# Mutating a minibinder against antitoxin MqsA

The target is the antitoxin MqsA from Alphaproteobacteria.

Target sequence: MTNAGLKEVFGRLGQVQDVDRNQSGSRESLVLRPEGATSAINAIAATRALAQCGITLLRAKRAVEAVIAGGEVTLVLPKVASRDQLVEELAAAGLQGKFLRKRLRITSKSVAKKWVKKVRERAGLTQEQFAVTYGMDLKTLQKYEHGDSIPASSVLSYLQMIEADPEAVKRIRIEG

Starting binder sequence: SEEQEEKNMGKLIDFFQAMYNWYKREKAKMKAEGASEEELAAFLKKFNEVGIWMAEEYEEKLSQ

Modelled complex:
Amino acid sequence: MTNAGLKEVFGRLGQVQDVDRNQSGSRESLVLRPEGATSAINAIAATRALAQCGITLLRAKRAVEAVIAGGEVTLVLPKVASRDQLVEELAAAGLQGKFLRKRLRITSKSVAKKWVKKVRERAGLTQEQFAVTYGMDLKTLQKYEHGDSIPASSVLSYLQMIEADPEAVKRIRIEG
Amino acid sequence: SEEQEEKNMGKLIDFFQAMYNWYKREKAKMKAEGASEEELAAFLKKFNEVGIWMAEEYEEKLSQ
């Protein structure tokens, strides 16, 4: 098929009816990679799938181009209606999509203290052991566990990483 | 306007879907006619190049 033939076909398609974008959905952070060879990526299908999730066409196109050129891209999608459906659509376009864990939002001291204590207890450590192991100030950790303060978002993120893989975090802290 | 930009985006997404639906039908036809993997890869490459160019042109027209 020649380029002129393709342009003629696409010109006729420009008369298609509107299709609704996602009306609602969750805000997601997505890591994109090629599923296989980058030459097997369908750029039109990929761009369409991303744009449906509430970003501009330009941002979707740039993300797809960046994956094709350099492998991995991270982007925020405001309106993901179905995580599974999006992953499936991206796979059909030759892309692997994986979601980043959402930031933990805790606005209650009662909830925060229970969660911080749970993270430490799952690690099997006393407050002193946990503070030394993960580089936290002991008195600050005690305040969290007594419900005296809610950890800042960066501290919550660090605690989430410890909860997810305590040995990996510990390994990073060990010198040598 | 914000209303017009949402209408334009809906049209663009629909246009992309129509192009991809056509691509799938044409690829299936090529396979049934015995197209090689190299021919299918060349078709995809051309589809990506022309399709992106046409979408950009269409977006430009909608913005006028």

Nothing here has been measured in a lab: every structure and every effect on binding is a model's prediction.

## G51->Y/M54->L/E56->K

The starting design is our first reference, and this variant changes three residues on its second helix. G51 only grazes target F10 and I44, M54 rests against target K7 and F10, and E56 forms a salt bridge with target K61.

Introduced into the reference, the mutations produce a large predicted loss in binding, and no reliable bound structure emerges. Tyrosine may not fit where glycine sat, and lysine may repel target K61, but their effects cannot be separated.

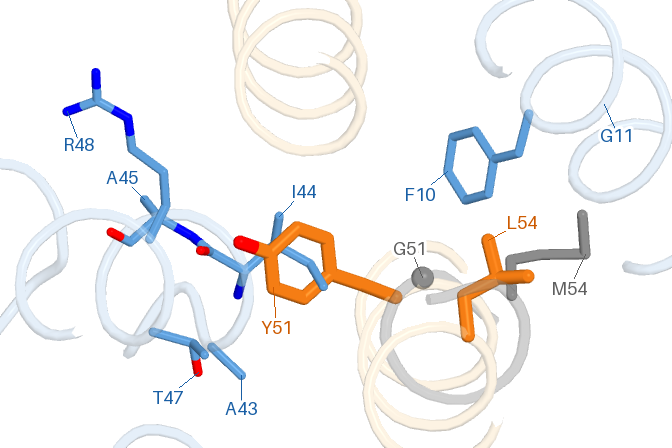
M54->L and G51->Y are overlaid on the reference pose near target F10 and I44, with old side chains gray, new ones orange and target residues blue. In every panel, a dashed line is a polar contact in that particular model; the description keeps to bonds found in a majority of the models.

## F15->W/A18->S/Y58->N

Binder F15 lies against target F10, L13 and G14. Binder A18 also touches L13, while binder Y58 hydrogen-bonds to the backbone of G14.

Relative to the reference, this combination seems to strongly disfavor complex formation in the model, which cannot place the binder with confidence. All three residues meet one stretch of the target, so changing their size and polarity together may spoil a shared fit.

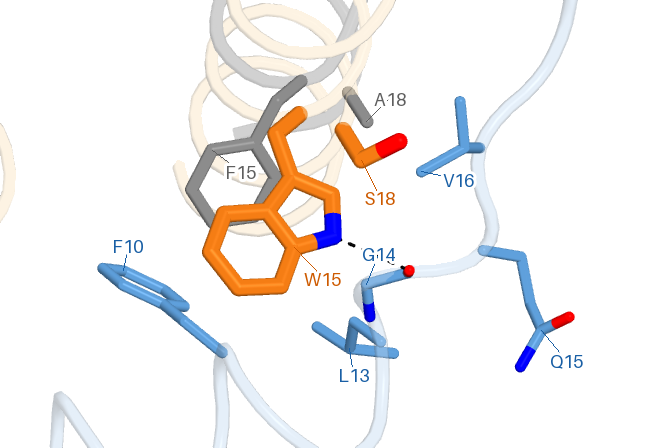
F15->W and A18->S are shown beside target F10, L13 and G14.

## W53->E

On the binder's second helix, W53 leans against target K7. Modeling suggests that, upon W53->E, the binder gains affinity for the target.

The glutamate forms a salt bridge with that lysine, and pairing opposite charges probably suits this spot better than offering a bulky ring. The gain comes even though binder I52 loses touch with target A43, and binder E59 with target L57. This variant becomes the reference.

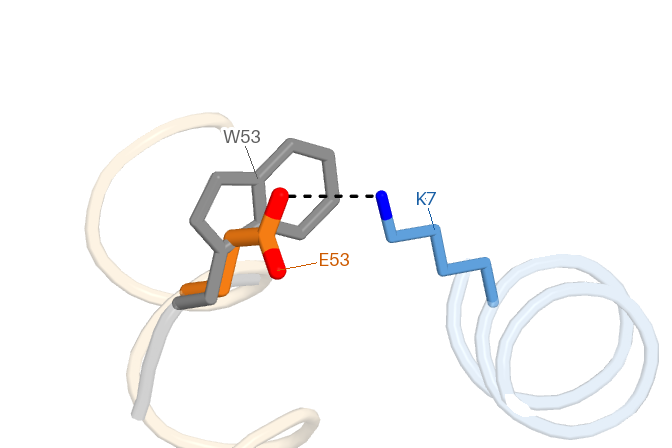
W53->E is shown next to target K7.

## L44->V

Binder L44, also on the second helix, sits against target A40 and N42. Our calculations indicate that L44->V strongly disfavors complex formation.

The model finds no convincing way to dock this variant. Valine is still hydrophobic, but it is shorter and branches closer to the backbone, so it may fall short of the target while also suiting a helix less well.

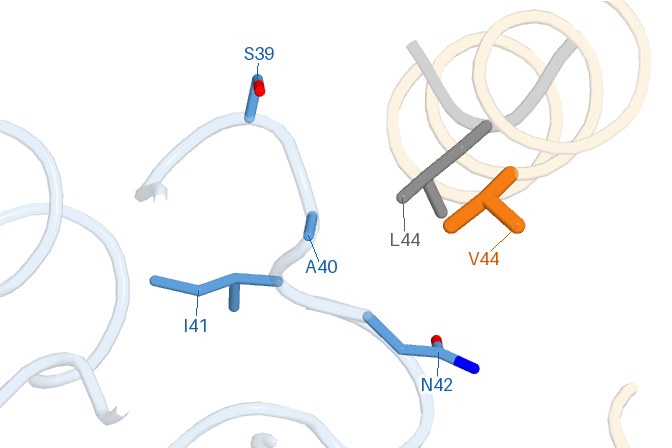
L44->V is shown with target residues S39 through N42.

## F47->I

The ring of binder F47 touches target F10, N42 and I44, bridging two segments that lie far apart in sequence. With F47->I in place, predicted binding falls sharply.

There is no dependable complex to inspect. A reasonable inference is that isoleucine cannot cover the same surface as a broad, flat ring, so hydrophobicity alone is not enough.

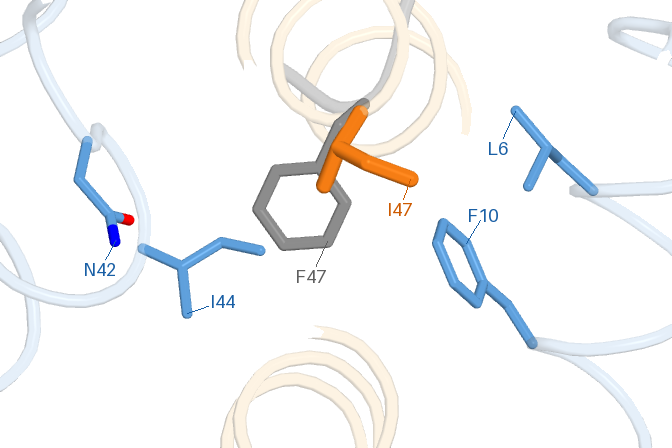
F47->I appears among target L6, F10, N42 and I44.

## Y20->Q

From the binder's first helix, Y20 lies across target N42 and A45. The Y20->Q variant is predicted to bind the target far less avidly than the reference.

Glutamine keeps the A45 contact and even hydrogen-bonds to N42, but binder F47 loses its own contact with N42. The new bond apparently does not repay the loss of aromatic packing.

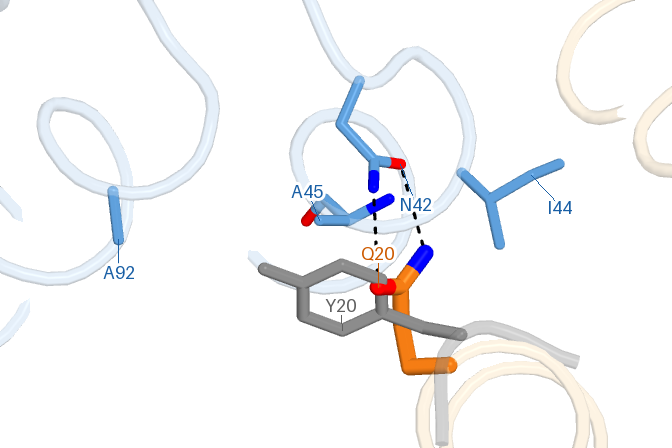
Y20->Q is shown near target N42, I44 and A45.

## A18->R

The small binder residue A18 touches only target L13. Introduced into the reference, A18->R produces a predicted gain in binding.

Arginine keeps that contact, reaches target V16 and hydrogen-bonds to the L13 backbone. Its length and hydrogen-bond donors probably suit a loop with available carbonyls. Nearby, binder K11 and F15 pick up target V16, and binder K7 meets target D18, while target G14 loses its contact with F15 and its hydrogen bond to binder Y58. The new reference carries both R18 and E53.

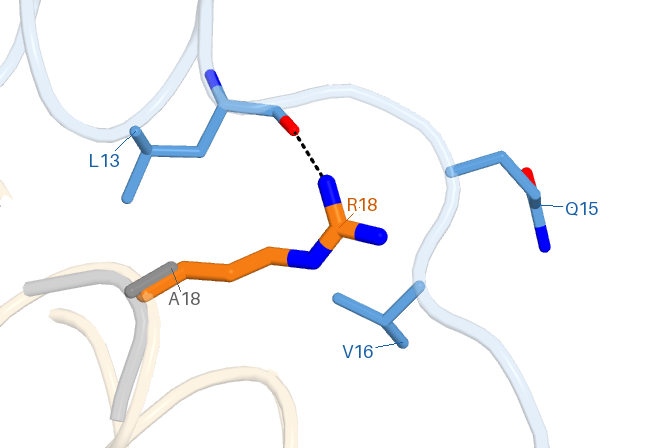
A18->R is shown alongside target L13, Q15 and V16.

## E6->Y

Near the start of the binder's first helix, E6 forms a salt bridge with target R21. Relative to the reference, E6->Y seems to leave modeled complex formation essentially unaffected.

Tyrosine rests against R21, bonds to it through a backbone hydrogen bond and also hydrogen-bonds to target D20. These contacts may roughly offset the lost charge pair. The reference keeps E6.

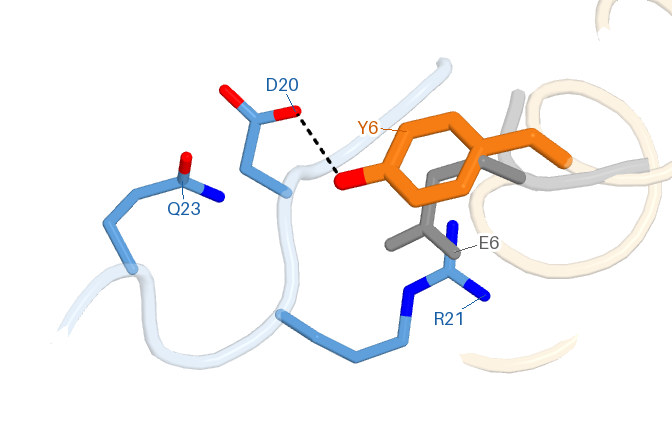
E6->Y is shown with target D20, R21 and Q23.

## F15->I

In the current reference, binder F15 contacts target L13 and V16. Modeling suggests that, upon F15->I, the binder retains about the same affinity.

Isoleucine holds on to V16 but not L13, and a few contacts shift elsewhere. A smaller hydrophobic side chain appears adequate here, though it offers no advantage and is not carried forward.

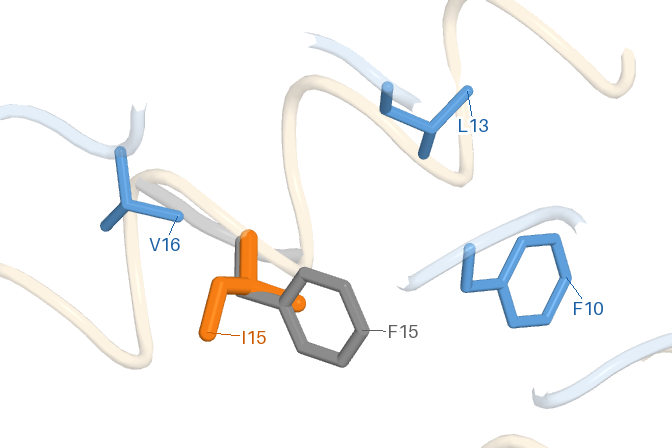
F15->I appears beside target F10, L13 and V16.

## N48->I

Binder N48 hydrogen-bonds to the backbone of target I41 and A43 and nestles against A43. Our calculations indicate that N48->I heavily disfavors complex formation.

The binder's placement becomes uncertain. An isoleucine side chain cannot make hydrogen bonds, so it would probably cover polar backbone groups on the target without giving them a partner.

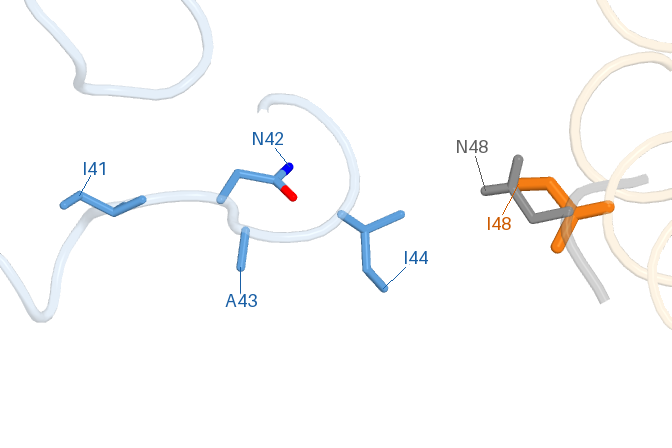
N48->I is shown with target residues I41 through I44.

## E6->H/K7->L/I13->L

On the binder's first helix, E6 pairs with target R21, K7 touches target D18, and I13 sits among target R21, R48 and A51. With all three mutations in place, computed binding falls steeply.

Histidine replaces the salt bridge with a hydrogen bond, binder L7 hardly reaches D18, and binder R18 loses its bond to the target L13 backbone. Yet the leucine at position 13 keeps its neighbors, adding target Q52 and a backbone hydrogen bond with R48. These mixed changes do not readily explain so large a loss.

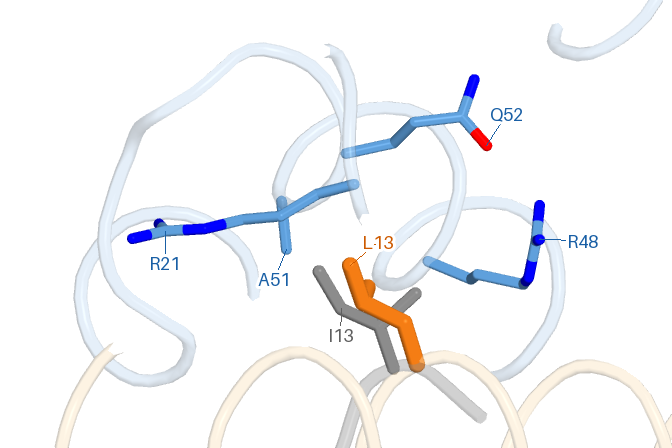
I13->L is shown among target R21, R48, A51 and Q52.

## E6->K

This mutation reverses the charge of binder E6, the salt-bridge partner of target R21. The E6->K variant is expected to bind about as well as the reference.

Lysine gives up the bridge and merely brushes target D18, while binder I13 and K46 gain contacts with target V19 and N3, respectively. As with tyrosine at this position, the salt bridge looks dispensable. The reference is unchanged.

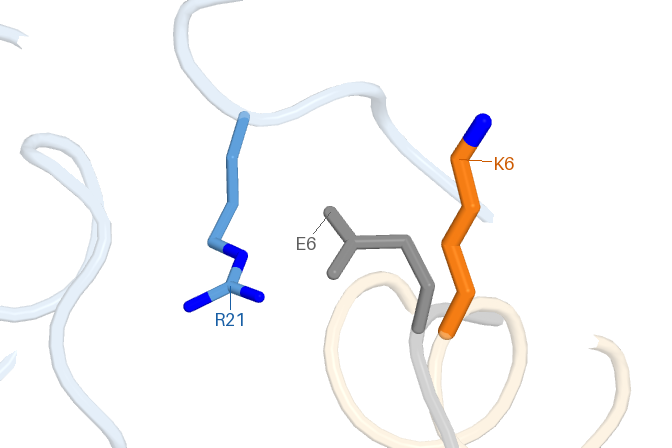
E6->K is shown near target R21.

## L44->F

Here binder L44, which rests on target A40 and N42, gives way to an aromatic ring. Introduced into the reference, L44->F produces a large loss in predicted binding.

No trustworthy pose results. Since the smaller valine and the larger phenylalanine both fare badly, this site probably selects for leucine's particular shape.

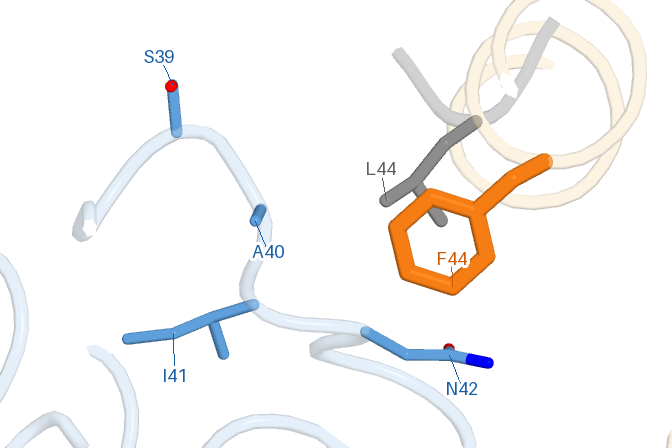
L44->F appears with target S39, A40, I41 and N42.

## N48->R

Arginine now replaces binder N48, which bonds to the backbone of target I41 and A43. Relative to the reference, N48->R seems to greatly disfavor the predicted complex.

Again the model cannot settle on a bound arrangement. Arginine can donate hydrogen bonds, but it is probably too long to make these ones. Together with the isoleucine result, this suggests a need for a side chain that is both compact and polar.

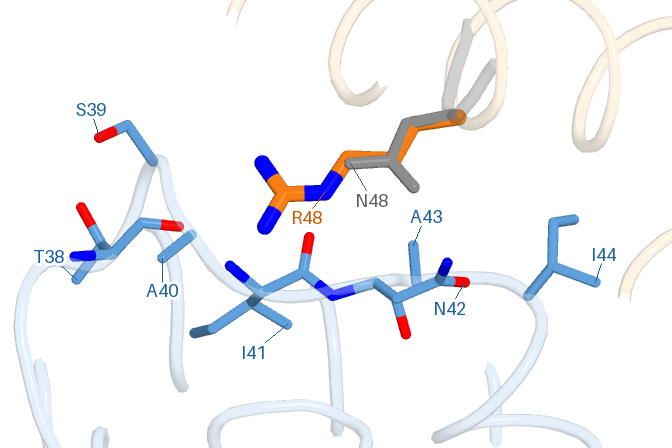
N48->R is overlaid on the reference pose beside target residues T38 through I44.

## L12->S/F15->Y/F16->Y

All three positions lie on the binder's first helix. L12 touches target L57, F15 meets target L13 and V16, and F16 sits among target I44, T47, R48 and L57. Modeling suggests that, upon these mutations, the binder gains affinity.

Both tyrosines preserve the contacts of the rings they replace, and Y15 adds a hydrogen bond to the backbone of target F10. Serine, meanwhile, scarcely reaches L57. Adding a polar bond while keeping the aromatic packing is a plausible source of the gain, but no mutation can be credited individually. All three enter the reference.

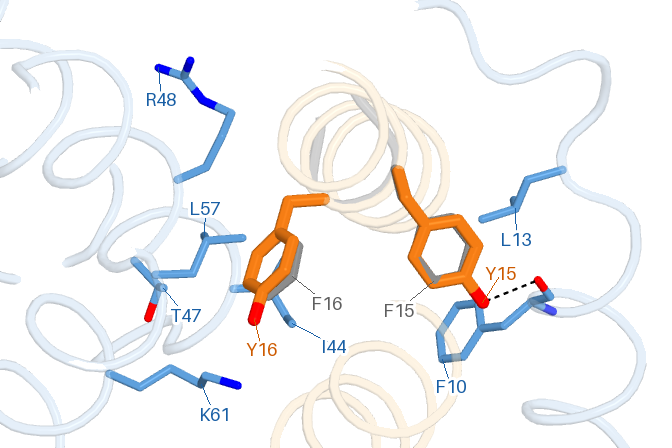
F15->Y and F16->Y are shown with target F10, L13, I44, T47, R48 and L57.

## K46->Q

Binder K46 lies against target N3 and L6, near the target's amino terminus. Our calculations indicate that K46->Q is roughly neutral toward complex formation.

Glutamine keeps the L6 contact and hydrogen-bonds to target N3 and the M1 backbone. Those bonds may do little more than replace ones made with water. The reference retains K46.

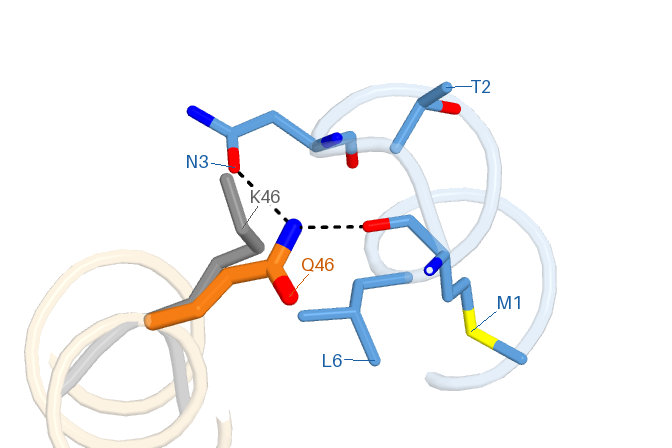
K46->Q is shown beside target M1, T2, N3 and L6.

## D14->L/R18->A/E59->D

Binder D14 touches target V16, Q17 and V19 and bonds to the Q17 backbone. Binder R18 now bonds to the backbone of target L13 and Q15, while binder E59 contacts target L57 and pairs with target K61. With the three mutations in place, predicted binding falls.

Those hydrogen bonds and the salt bridge all disappear, although leucine and alanine still touch the target loop. The earlier gain from A18->R suggests that undoing it contributes, but the other two mutations may also matter.

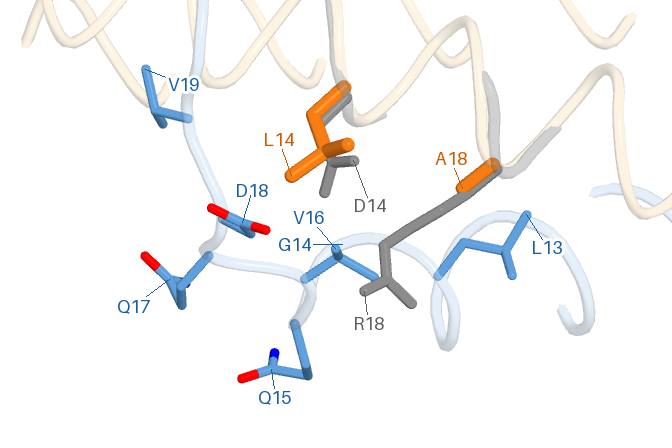
D14->L and R18->A are shown along target residues L13 through V19.

## K7->A/W22->F/E59->M

Binder K7 touches target D18, binder W22 covers target M1, L6, V9 and F10, and binder E59 engages target L57 and K61. By the model's estimate, this variant is likely to bind about as well as the reference.

Phenylalanine keeps all of tryptophan's partners. Methionine stays against L57 without the salt bridge, and alanine nearly lets go of D18. Unless opposing effects cancel, neither charged side chain is essential. The variant is not carried forward.

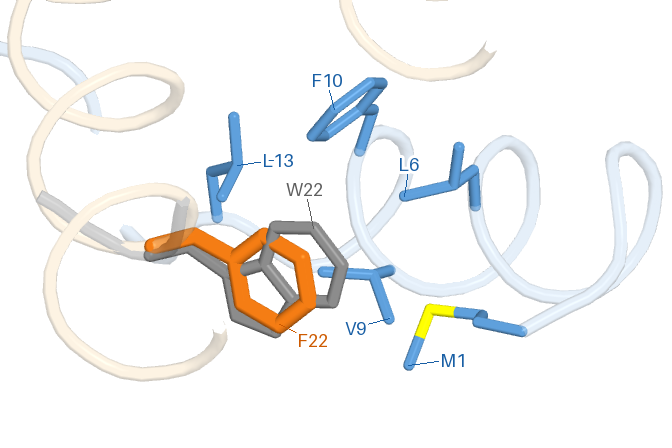
W22->F appears among target M1, L6, V9 and F10.

## K7->G/M9->G/Y15->Q

Binder K7 contacts target D18, and binder M9 lies against target R21, T56 and L57. Binder Y15 rests on target L13 and V16 while bonding to the target F10 backbone. Introduced into the reference, these mutations produce a large computed loss in binding.

The model offers no credible complex. Two glycines would remove side-chain contacts and could loosen the first helix, while glutamine gives up the ring. Any of these changes may contribute.

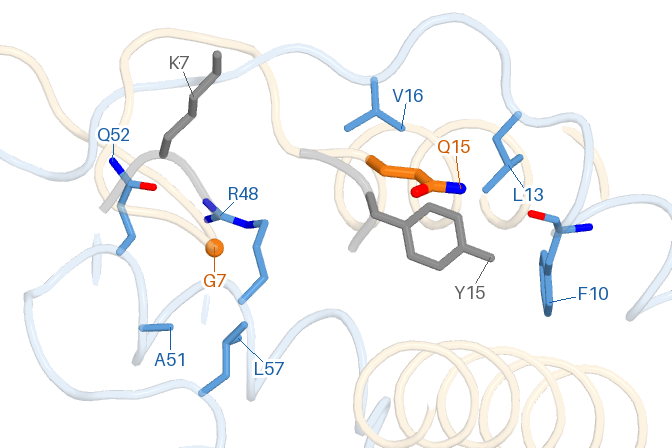
Y15->Q and K7->G are overlaid on the reference pose, with target residues including F10, L13 and V16.

## The design with L12->S/F15->Y/F16->Y/A18->R/W53->E

The best design in the series carries these five mutations. It ranks far above the starting binder in predicted binding, and its interface is modeled with confidence.

Final binder sequence: SEEQEEKNMGKSIDYYQRMYNWYKREKAKMKAEGASEEELAAFLKKFNEVGIEMAEEYEEKLSQ

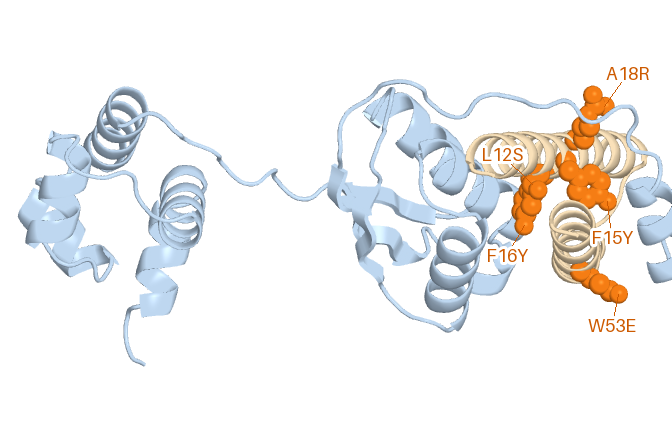
The whole final complex is shown with the target pale blue, the binder pale orange and the side chains that differ from the start as orange spheres.

## What MqsA wants from a binder

The predictions are most demanding around target residues A40 through A45. There they favor leucine at binder position 44, aromatic rings at 20 and 47, and a compact asparagine at 48 to bond with the target backbone. Every substitution tried at these positions carries a large predicted cost.

Along target residues F10 through V19, the predictions favor side chains that combine packing with backbone hydrogen bonds. Binder R18 is the clearest case, and D14 and Y15 fit the pattern, although they are tested only in combinations. Binder position 53 does better with a glutamate facing target K7 than with tryptophan. The best design also keeps rings at binder positions 16 and 22, against the target patches around I44 and L6, respectively.

Binder position 6 accepts tyrosine or lysine, and position 46 accepts glutamine, with little predicted effect, so an extra hydrogen bond or salt bridge is no guarantee of improvement. The predictions argue against resizing binder L44, replacing N48 with a greasy or long side chain, and removing the rings at 20 and 47. More tentatively, because the evidence comes from combined mutations, they also discourage bulk at binder G51, a positive charge facing target K61, and extra glycines in the first helix.